# Substitutions in a minibinder against bacterial acyl carrier protein

The starting design is a helical, 69-residue minibinder with no well-defined position on its target, a bacterial acyl carrier protein. All the structures and binding outcomes here come from computation, not from measurement.

Target: MDKVEIFNKIKTIITPFSKAPDAVAQATYASRFLEDLQINSARLIDIVLAFEDTFNIEISDDQADSILTIEDAVNLISSQVKTVAV

Starting design: SGEFERQLAVLEAAGLPADMLDRFKSAAGLFAQRFLRYPRSEEGFRELEASLRTIRDVFLARYERRIAQ

Folding the sequences together gives this model.
């Protein structure tokens, strides 16, 4: 699964949690989840769990705390998808 | 105090195994830590309760996939 596919899936996952869906539609890798995409911070764990299910990975608490931009999420997911054993 | 326990009880009644219940408790703990970073408000509490119910539903769906295999 390449990074473009991961990027597009992330946008789909986060859209219901954003107060600004147009900003999500126009997001870039540099877009920040809270500041730029206006994601509801009370729902951040919902998004992390959706990433785990969509990509069949586990995200630790420390890893989740390091996700600030879409690029952060893409890079984490990309590395985890390549290393997750069946 | 009550909402976490209510949602945990739903998962216990559905028969989720201990490993999945432990993962639910961990996810709820991470959520509680993040919630403490923001001012308390009625809207914040409603979002907390909505998130716990969504997390519950995620784990019910994970369980359904496990038993279907």

Each candidate is made from, and compared with, the working design, meaning the best one so far.

## Candidate 1: L30M and R34Y

With L30M and R34Y in the binder's second helix, the candidate scores about level with the start. Neither design settles on the target, so there are no reliable contacts to compare. The start remains the working design.

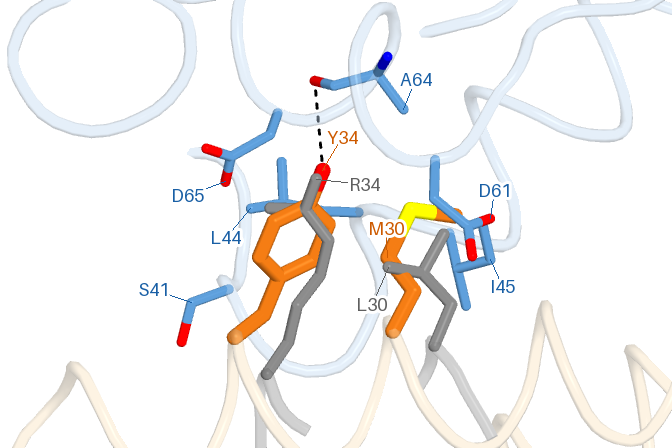
L30M and R34Y with target Ser41, Leu44, Ile45, Asp61 and Asp65, showing old side chains in gray, new ones in orange and target residues in blue. Each close-up shows one of several predicted models, with close polar atoms joined by dashes; the text goes by what most predictions agree on, which may be fewer bonds.

## Candidate 2: R65H

R65H, in the third helix, ranks lower and is dropped. Histidine is shorter than arginine and mostly neutral, but with placement still uncertain, no contact explains the decline.

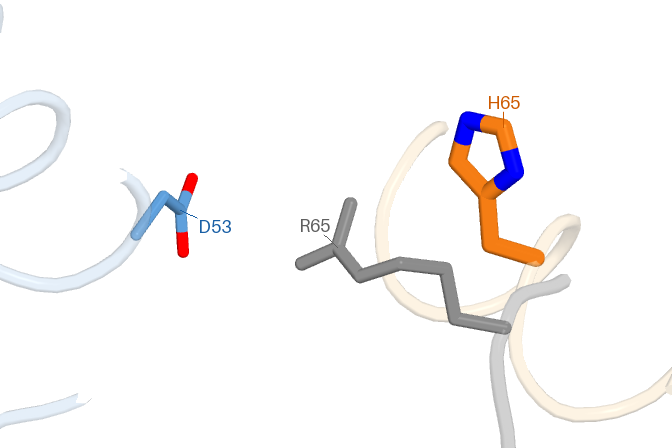
R65H with target Asp53.

## Candidate 3: R34E and E47L

Combining R34E in helix 2 with E47L in helix 3 gives a poorer predicted binder. One reverses a charge and the other removes one, but without a settled complex the cause stays open.

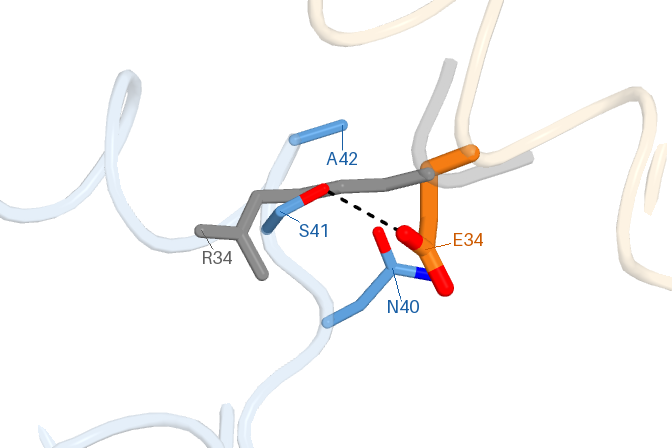
R34E with target Asn40, Ser41 and Ala42, the old binder laid onto the new pose.

## Candidate 4: R62D

R62D, in helix 3, scores below the start. Extra negative charge may suit this acidic target badly, though there is no dependable pose to check that against.

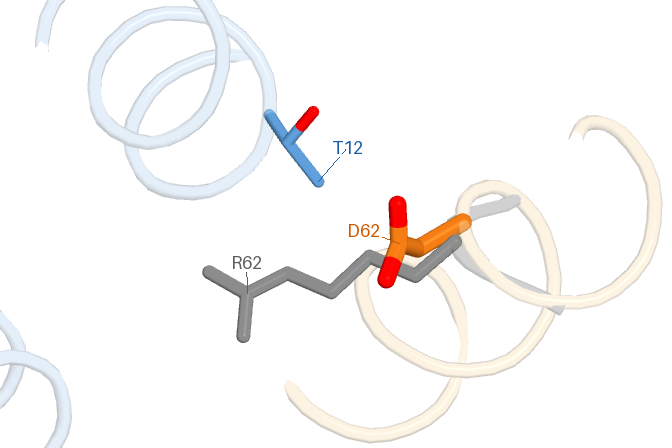
R62D with target Thr12, the old binder laid onto the new pose.

## Candidate 5: L30M and F31S

With L30M and F31S in helix 2, the modelled interaction gets far stronger, and this becomes the working design. The binder now has a defined position. Its Met30 rests against target Ile45 and Asp61, while Ser31 touches Ile45 and hydrogen bonds to the backbone of target Ala42.

Plausibly, replacing a bulky ring with serine lets the helix approach closely. L30M brought no gain alongside R34Y earlier, which hints at a role for F31S, but neither substitution is tested alone.

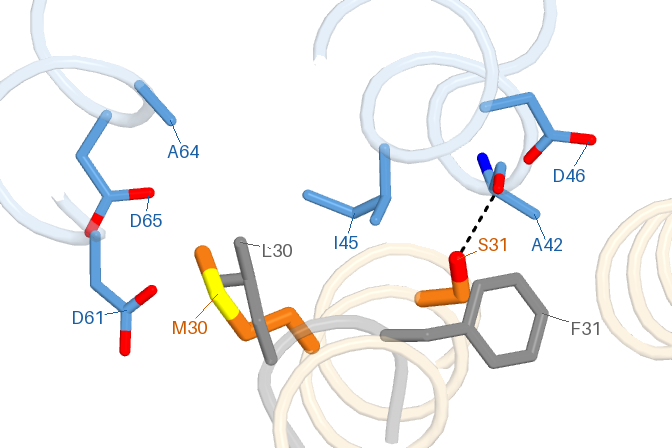
L30M and F31S with target Ala42, Ile45 and Asp61.

## Candidate 6: R37E and S51K

R37E in helix 2 and S51K in helix 3 rank far lower together. Binder Arg37 formed a salt bridge with target Asp65, whereas glutamate holds no lasting contact. Binder Ser51 hydrogen bonded to the target's Ala42 backbone and Asp46. Lysine pairs with Asp46, but loses the backbone bond and brings positive charge close to target Arg43.

Binder Ser31 also loses its contacts, and new ones elsewhere evidently don't compensate. Either substitution could be responsible.

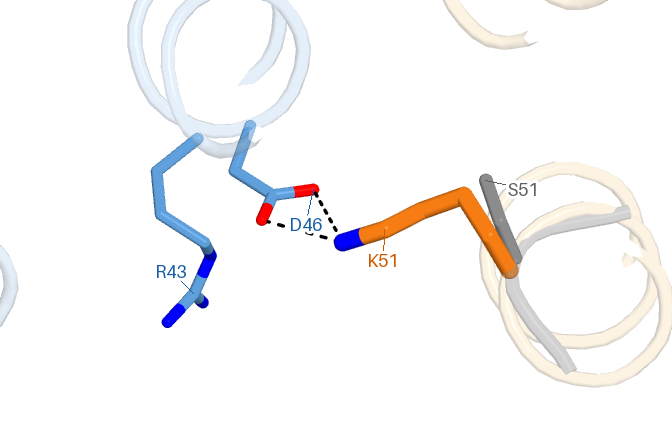
S51K with target Arg43 and Asp46, the old binder laid onto the new pose.

## Candidate 7: A27K and L48V

The modelled interaction gets weaker with A27K in helix 2 and L48V in helix 3. Binder Ala27 only grazed target Ile45 and Leu49. Lysine lies against both, hydrogen bonds to the target's Ile59 backbone and pairs with its Asp61. Binder position 48 just brushes target Ala42 either way.

Despite these additions and others nearby, binder Arg34 comes away from target Leu44 and Ile45, which may be the cost. More contacts at one position need not improve the whole interface.

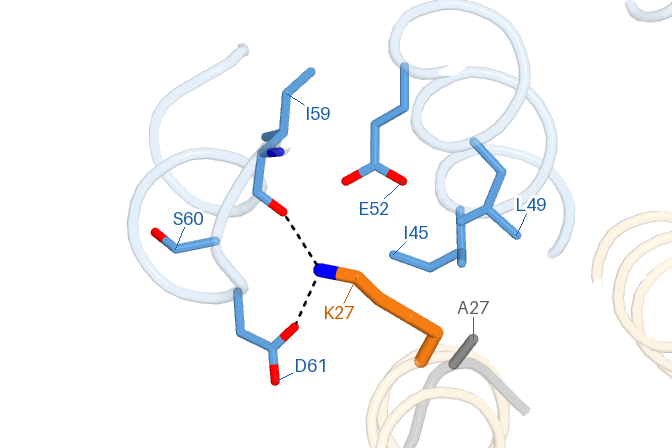
A27K with target Ile45, Leu49, Ile59 and Asp61.

## Candidate 8: T54M and I55M

T54M and I55M, neighbours in helix 3, make a better predicted binder, and both are carried forward. Binder Thr54 hydrogen bonded to target Arg43 and touched Asp46. Met54 gives up the bond, keeps Asp46 and reaches target Phe17. Binder Met55 retains isoleucine's contact with target Leu49 and adds Ile45, although binder Val58 leaves Leu49.

Long, flexible, nonpolar side chains probably cover this hydrophobic surface better than short branched ones. The credit belongs to the pair.

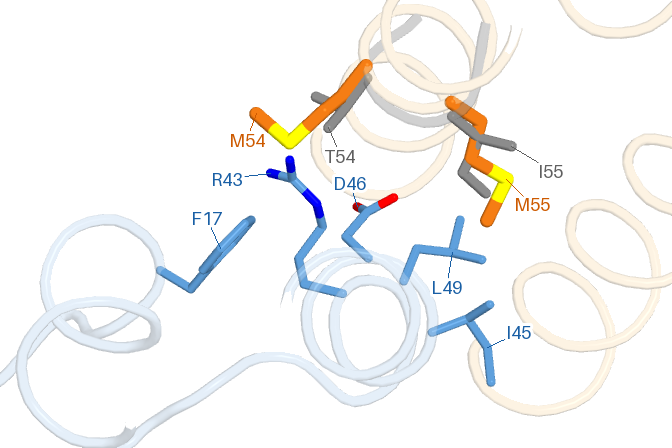
T54M and I55M with target Phe17, Arg43, Ile45, Asp46 and Leu49.

## Candidate 9: F59R

F59R, in helix 3, scores far below the working design. Binder Phe59 sat against target Leu49, and with arginine the binder has no reliable placement. A charged group is probably a poor replacement for a ring covering a hydrophobic side chain, even on an acidic target.

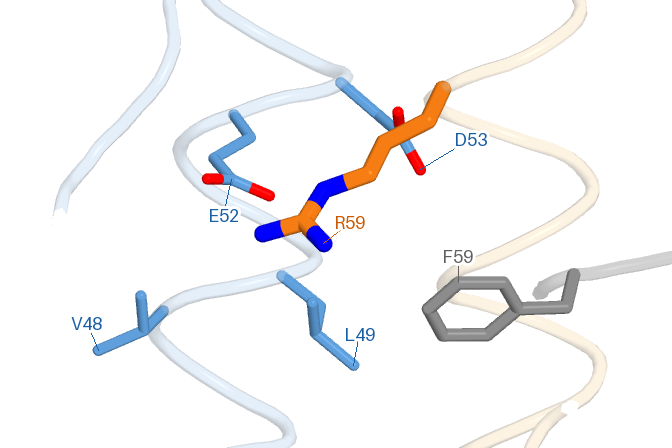
F59R with target Val48, Leu49, Glu52 and Asp53, the variant laid onto the earlier design's pose.

## Candidate 10: R23K and E43I

Pairing R23K in helix 2 with E43I in helix 3 lowers the ranking. The salt bridge from binder position 23 moves from target Glu52 to Glu58. Binder Glu43 paired with Lys19 in a target loop, which the uncharged isoleucine hardly reaches. Either the switch or the lost pair could account for the result.

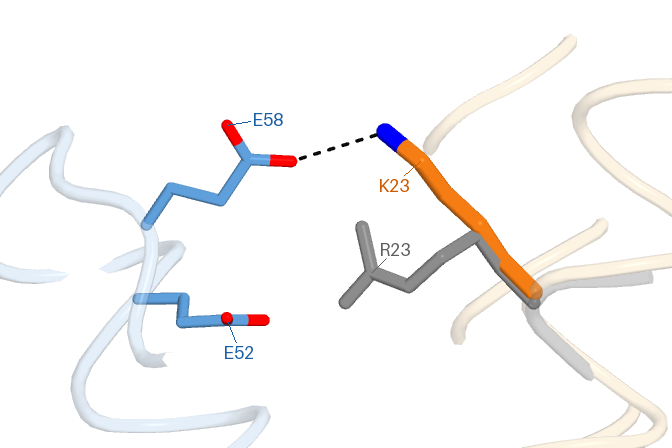
R23K with target Glu52 and Glu58.

## Candidate 11: E43D

E43D alone yields a poorer predicted binder. Aspartate keeps the charge, yet the salt bridge to target Lys19 disappears and nothing steady replaces it. Being one carbon shorter, it probably cannot span the gap. Isoleucine lost the same bridge, suggesting that this position needs both charge and reach.

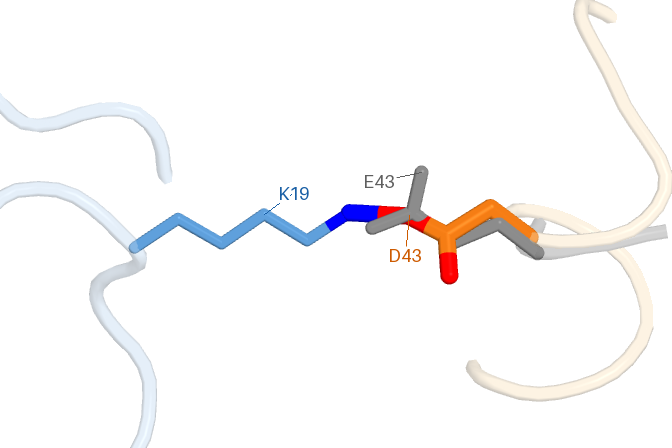
E43D with target Lys19.

## Candidate 12: M30E and A50R

With M30E in helix 2 and A50R in helix 3, the modelled interaction gets much weaker. Binder Glu30 still touches target Ile45 but loses methionine's contact with Asp61, plausibly through repulsion between the acids. Binder position 50 only skims target Arg43, before and after.

The binder also loses its Arg23 salt bridge and contacts from Arg34 and Tyr38. The disturbance is broad and can't be assigned to one substitution.

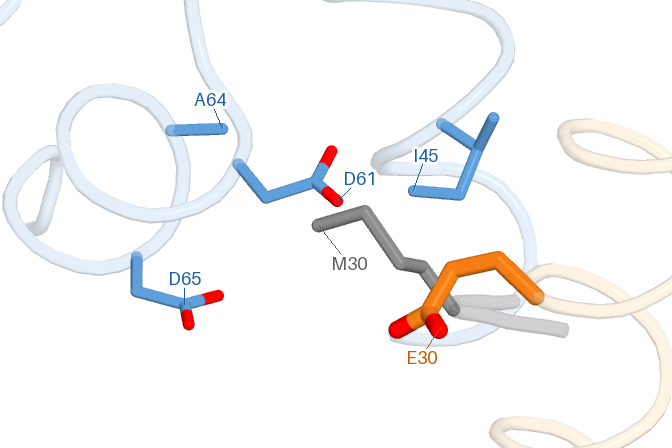
M30E with target Ile45, Asp61 and Asp65.

## Candidate 13: A27V and S51Q

A27V and S51Q together rank far lower. Binder Val27 makes firmer contact with target Leu49 than alanine did. Gln51 keeps the bond to the target's Ala42 backbone, but trades serine's Asp46 bond and Arg43 contact for contact with Ile45.

Binder Ser31 loses its own bond to Ala42, and Arg34 and Tyr38 lose contacts too. Both new side chains are larger, so either may push a close fit out of place.

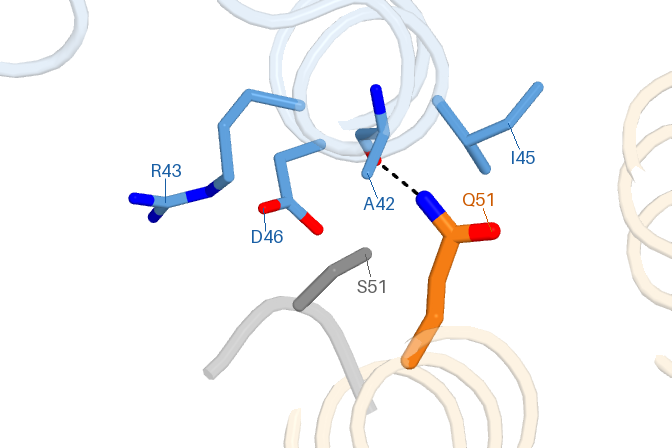
S51Q with target Ala42, Arg43, Ile45 and Asp46.

## Candidate 14: S31M and R62Y

The candidate carrying S31M and R62Y scores far below the working design, and its position becomes uncertain. Binder Ser31 had bonded to the target's Ala42 backbone. Binder Arg62 had bonded to the target's Leu49 backbone and paired with Glu52 and Asp53. Methionine lacks serine's hydroxyl and tyrosine lacks arginine's charge, so either could be at fault.

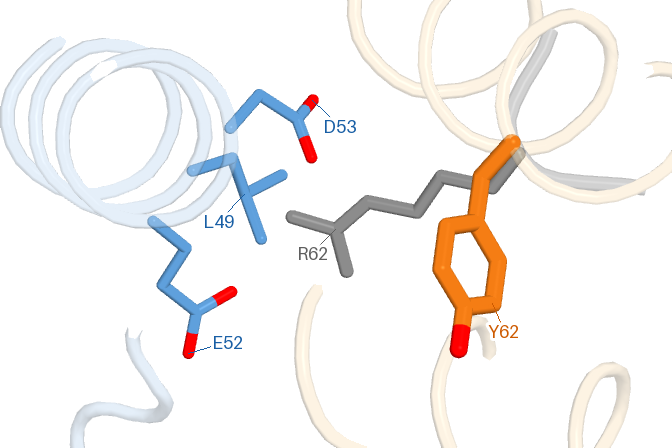
R62Y with target Leu49, Glu52 and Asp53, the variant laid onto the earlier design's pose.

## Candidate 15: R23E and R62E

R23E and R62E give a much poorer predicted binder with no settled placement. Both binder arginines paired with target Glu52, and Arg62 also with Asp53. Reversing both charges probably turns attraction into repulsion at this acidic patch, though their separate effects are unknown.

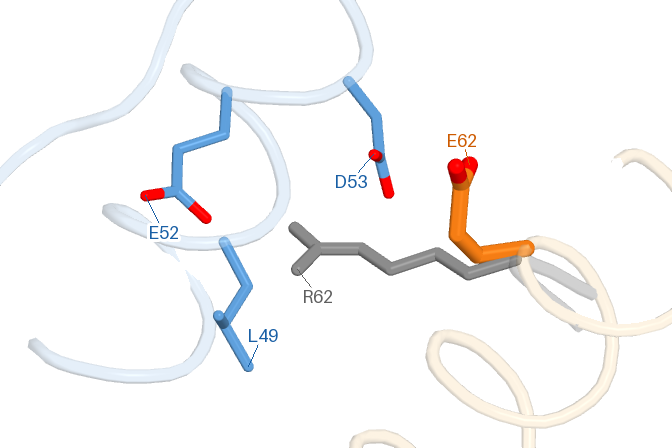
R62E with target Leu49, Glu52 and Asp53, the variant laid onto the earlier design's pose.

## Candidate 16: R34Y

R34Y, this time alone, ranks higher and joins the working design. Like arginine, binder Tyr34 lies against target Ser41, Leu44 and Ile45 and keeps a backbone hydrogen bond with Ser41. The salt bridge to target Asp65 becomes a hydrogen bond, and binder Met55 loses touch with target Leu49.

The partners barely change, so the gain may come from a rigid ring fitting the nonpolar surface better while its hydroxyl satisfies Asp65. Candidate 1 included R34Y without a gain, perhaps because that binder had no stable position from which to use it.

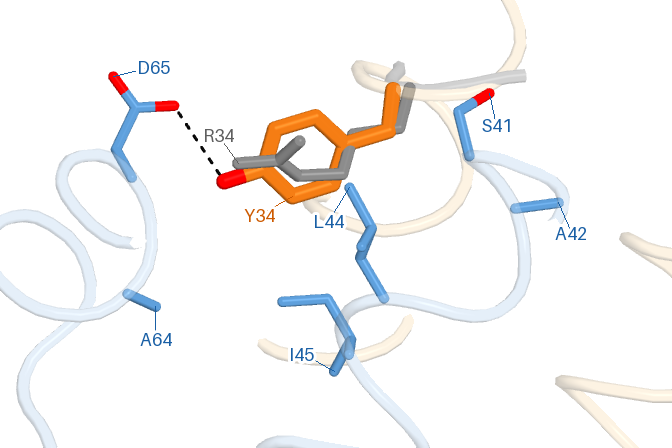
R34Y with target Ser41, Leu44, Ile45 and Asp65.

## Candidate 17: S51Y

S51Y makes the modelled interaction far weaker, and the binder loses its defined position. Serine's small side chain bonded to the target's Ala42 backbone and Asp46. Tyrosine also has a hydroxyl, but carries it on a ring that probably can't fit. Crowding would also be consistent with the lysine and glutamine candidates.

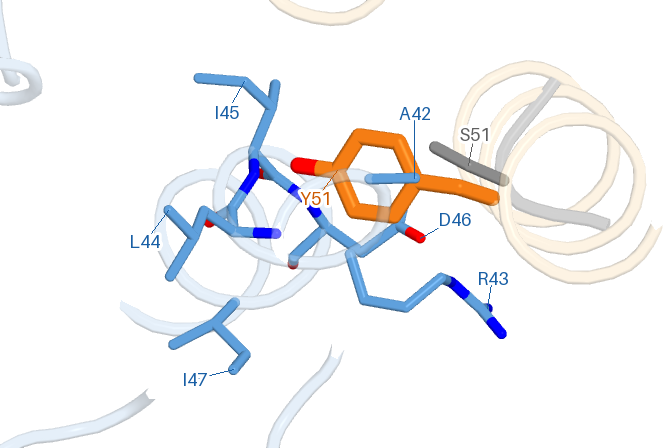
S51Y with target Ala42, Arg43, Ile45 and Asp46, the variant laid onto the earlier design's pose.

## Candidate 18: G44E and A50K

G44E and A50K, both in helix 3, score below the working design. Binder Gly44 made only glancing contact with target Asn40 and Ala42, while glutamate hydrogen bonds to Asn40. Binder Lys50, like alanine, scarcely meets target Arg43. These contacts don't explain the decline.

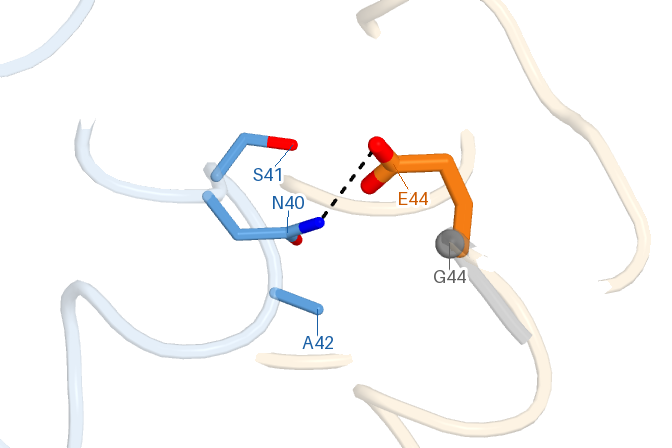
G44E with target Asn40, Ser41 and Ala42.

## Candidate 19: Y34S and S51Y

Y34S with S51Y ranks far lower, with no dependable pose. Serine is presumably too small to cover target Leu44 and Ile45 as binder Tyr34 did. However, S51Y alone had the same effect, so this says little about Y34S.

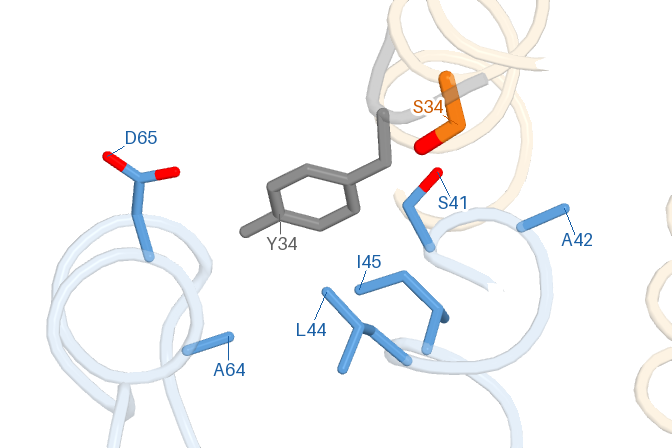
Y34S with target Ser41, Leu44, Ile45 and Asp65, the variant laid onto the earlier design's pose.

## The final design and what the target wants

The best design is candidate 16, carrying L30M, F31S, R34Y, T54M and I55M. It is a far better predicted binder than the start, with a confidently modelled interface.

Final design: SGEFERQLAVLEAAGLPADMLDRFKSAAGMSAQYFLRYPRSEEGFRELEASLRMMRDVFLARYERRIAQ

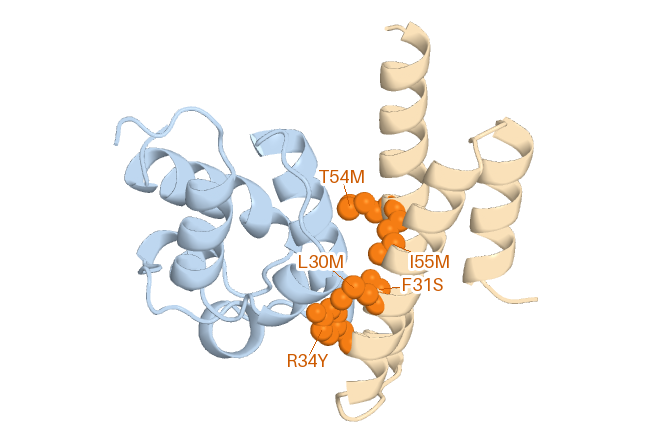
The whole final complex, with the target pale blue, the binder pale orange and side chains that differ from the start as orange spheres.

The predictions favor nonpolar cover for target Phe17, Leu44, Ile45 and Leu49, supplied by binder Met30, Tyr34, Met54, Met55 and Phe59. Near target Ala42 they favor small side chains: serine at binder position 51, bonding to Ala42 and Asp46, and probably at 31, although Ser31 has no clear contact in the final model.

Around this core, the favored design matches charges locally. Binder Arg23, Arg62 and Arg65 meet the target's Glu52 and Asp53 patch, and Arg37 meets Asp65. Binder Glu43 reaches target Lys19, and Glu47 pairs with target Arg43.

The predictions argue against bulk at binder position 51, arginine at 59 and a shorter acid at 43. Less directly, since the evidence comes from paired substitutions or an unsettled pose, they also disfavor bulk at 31 and acids at 23, 30, 37 and 62.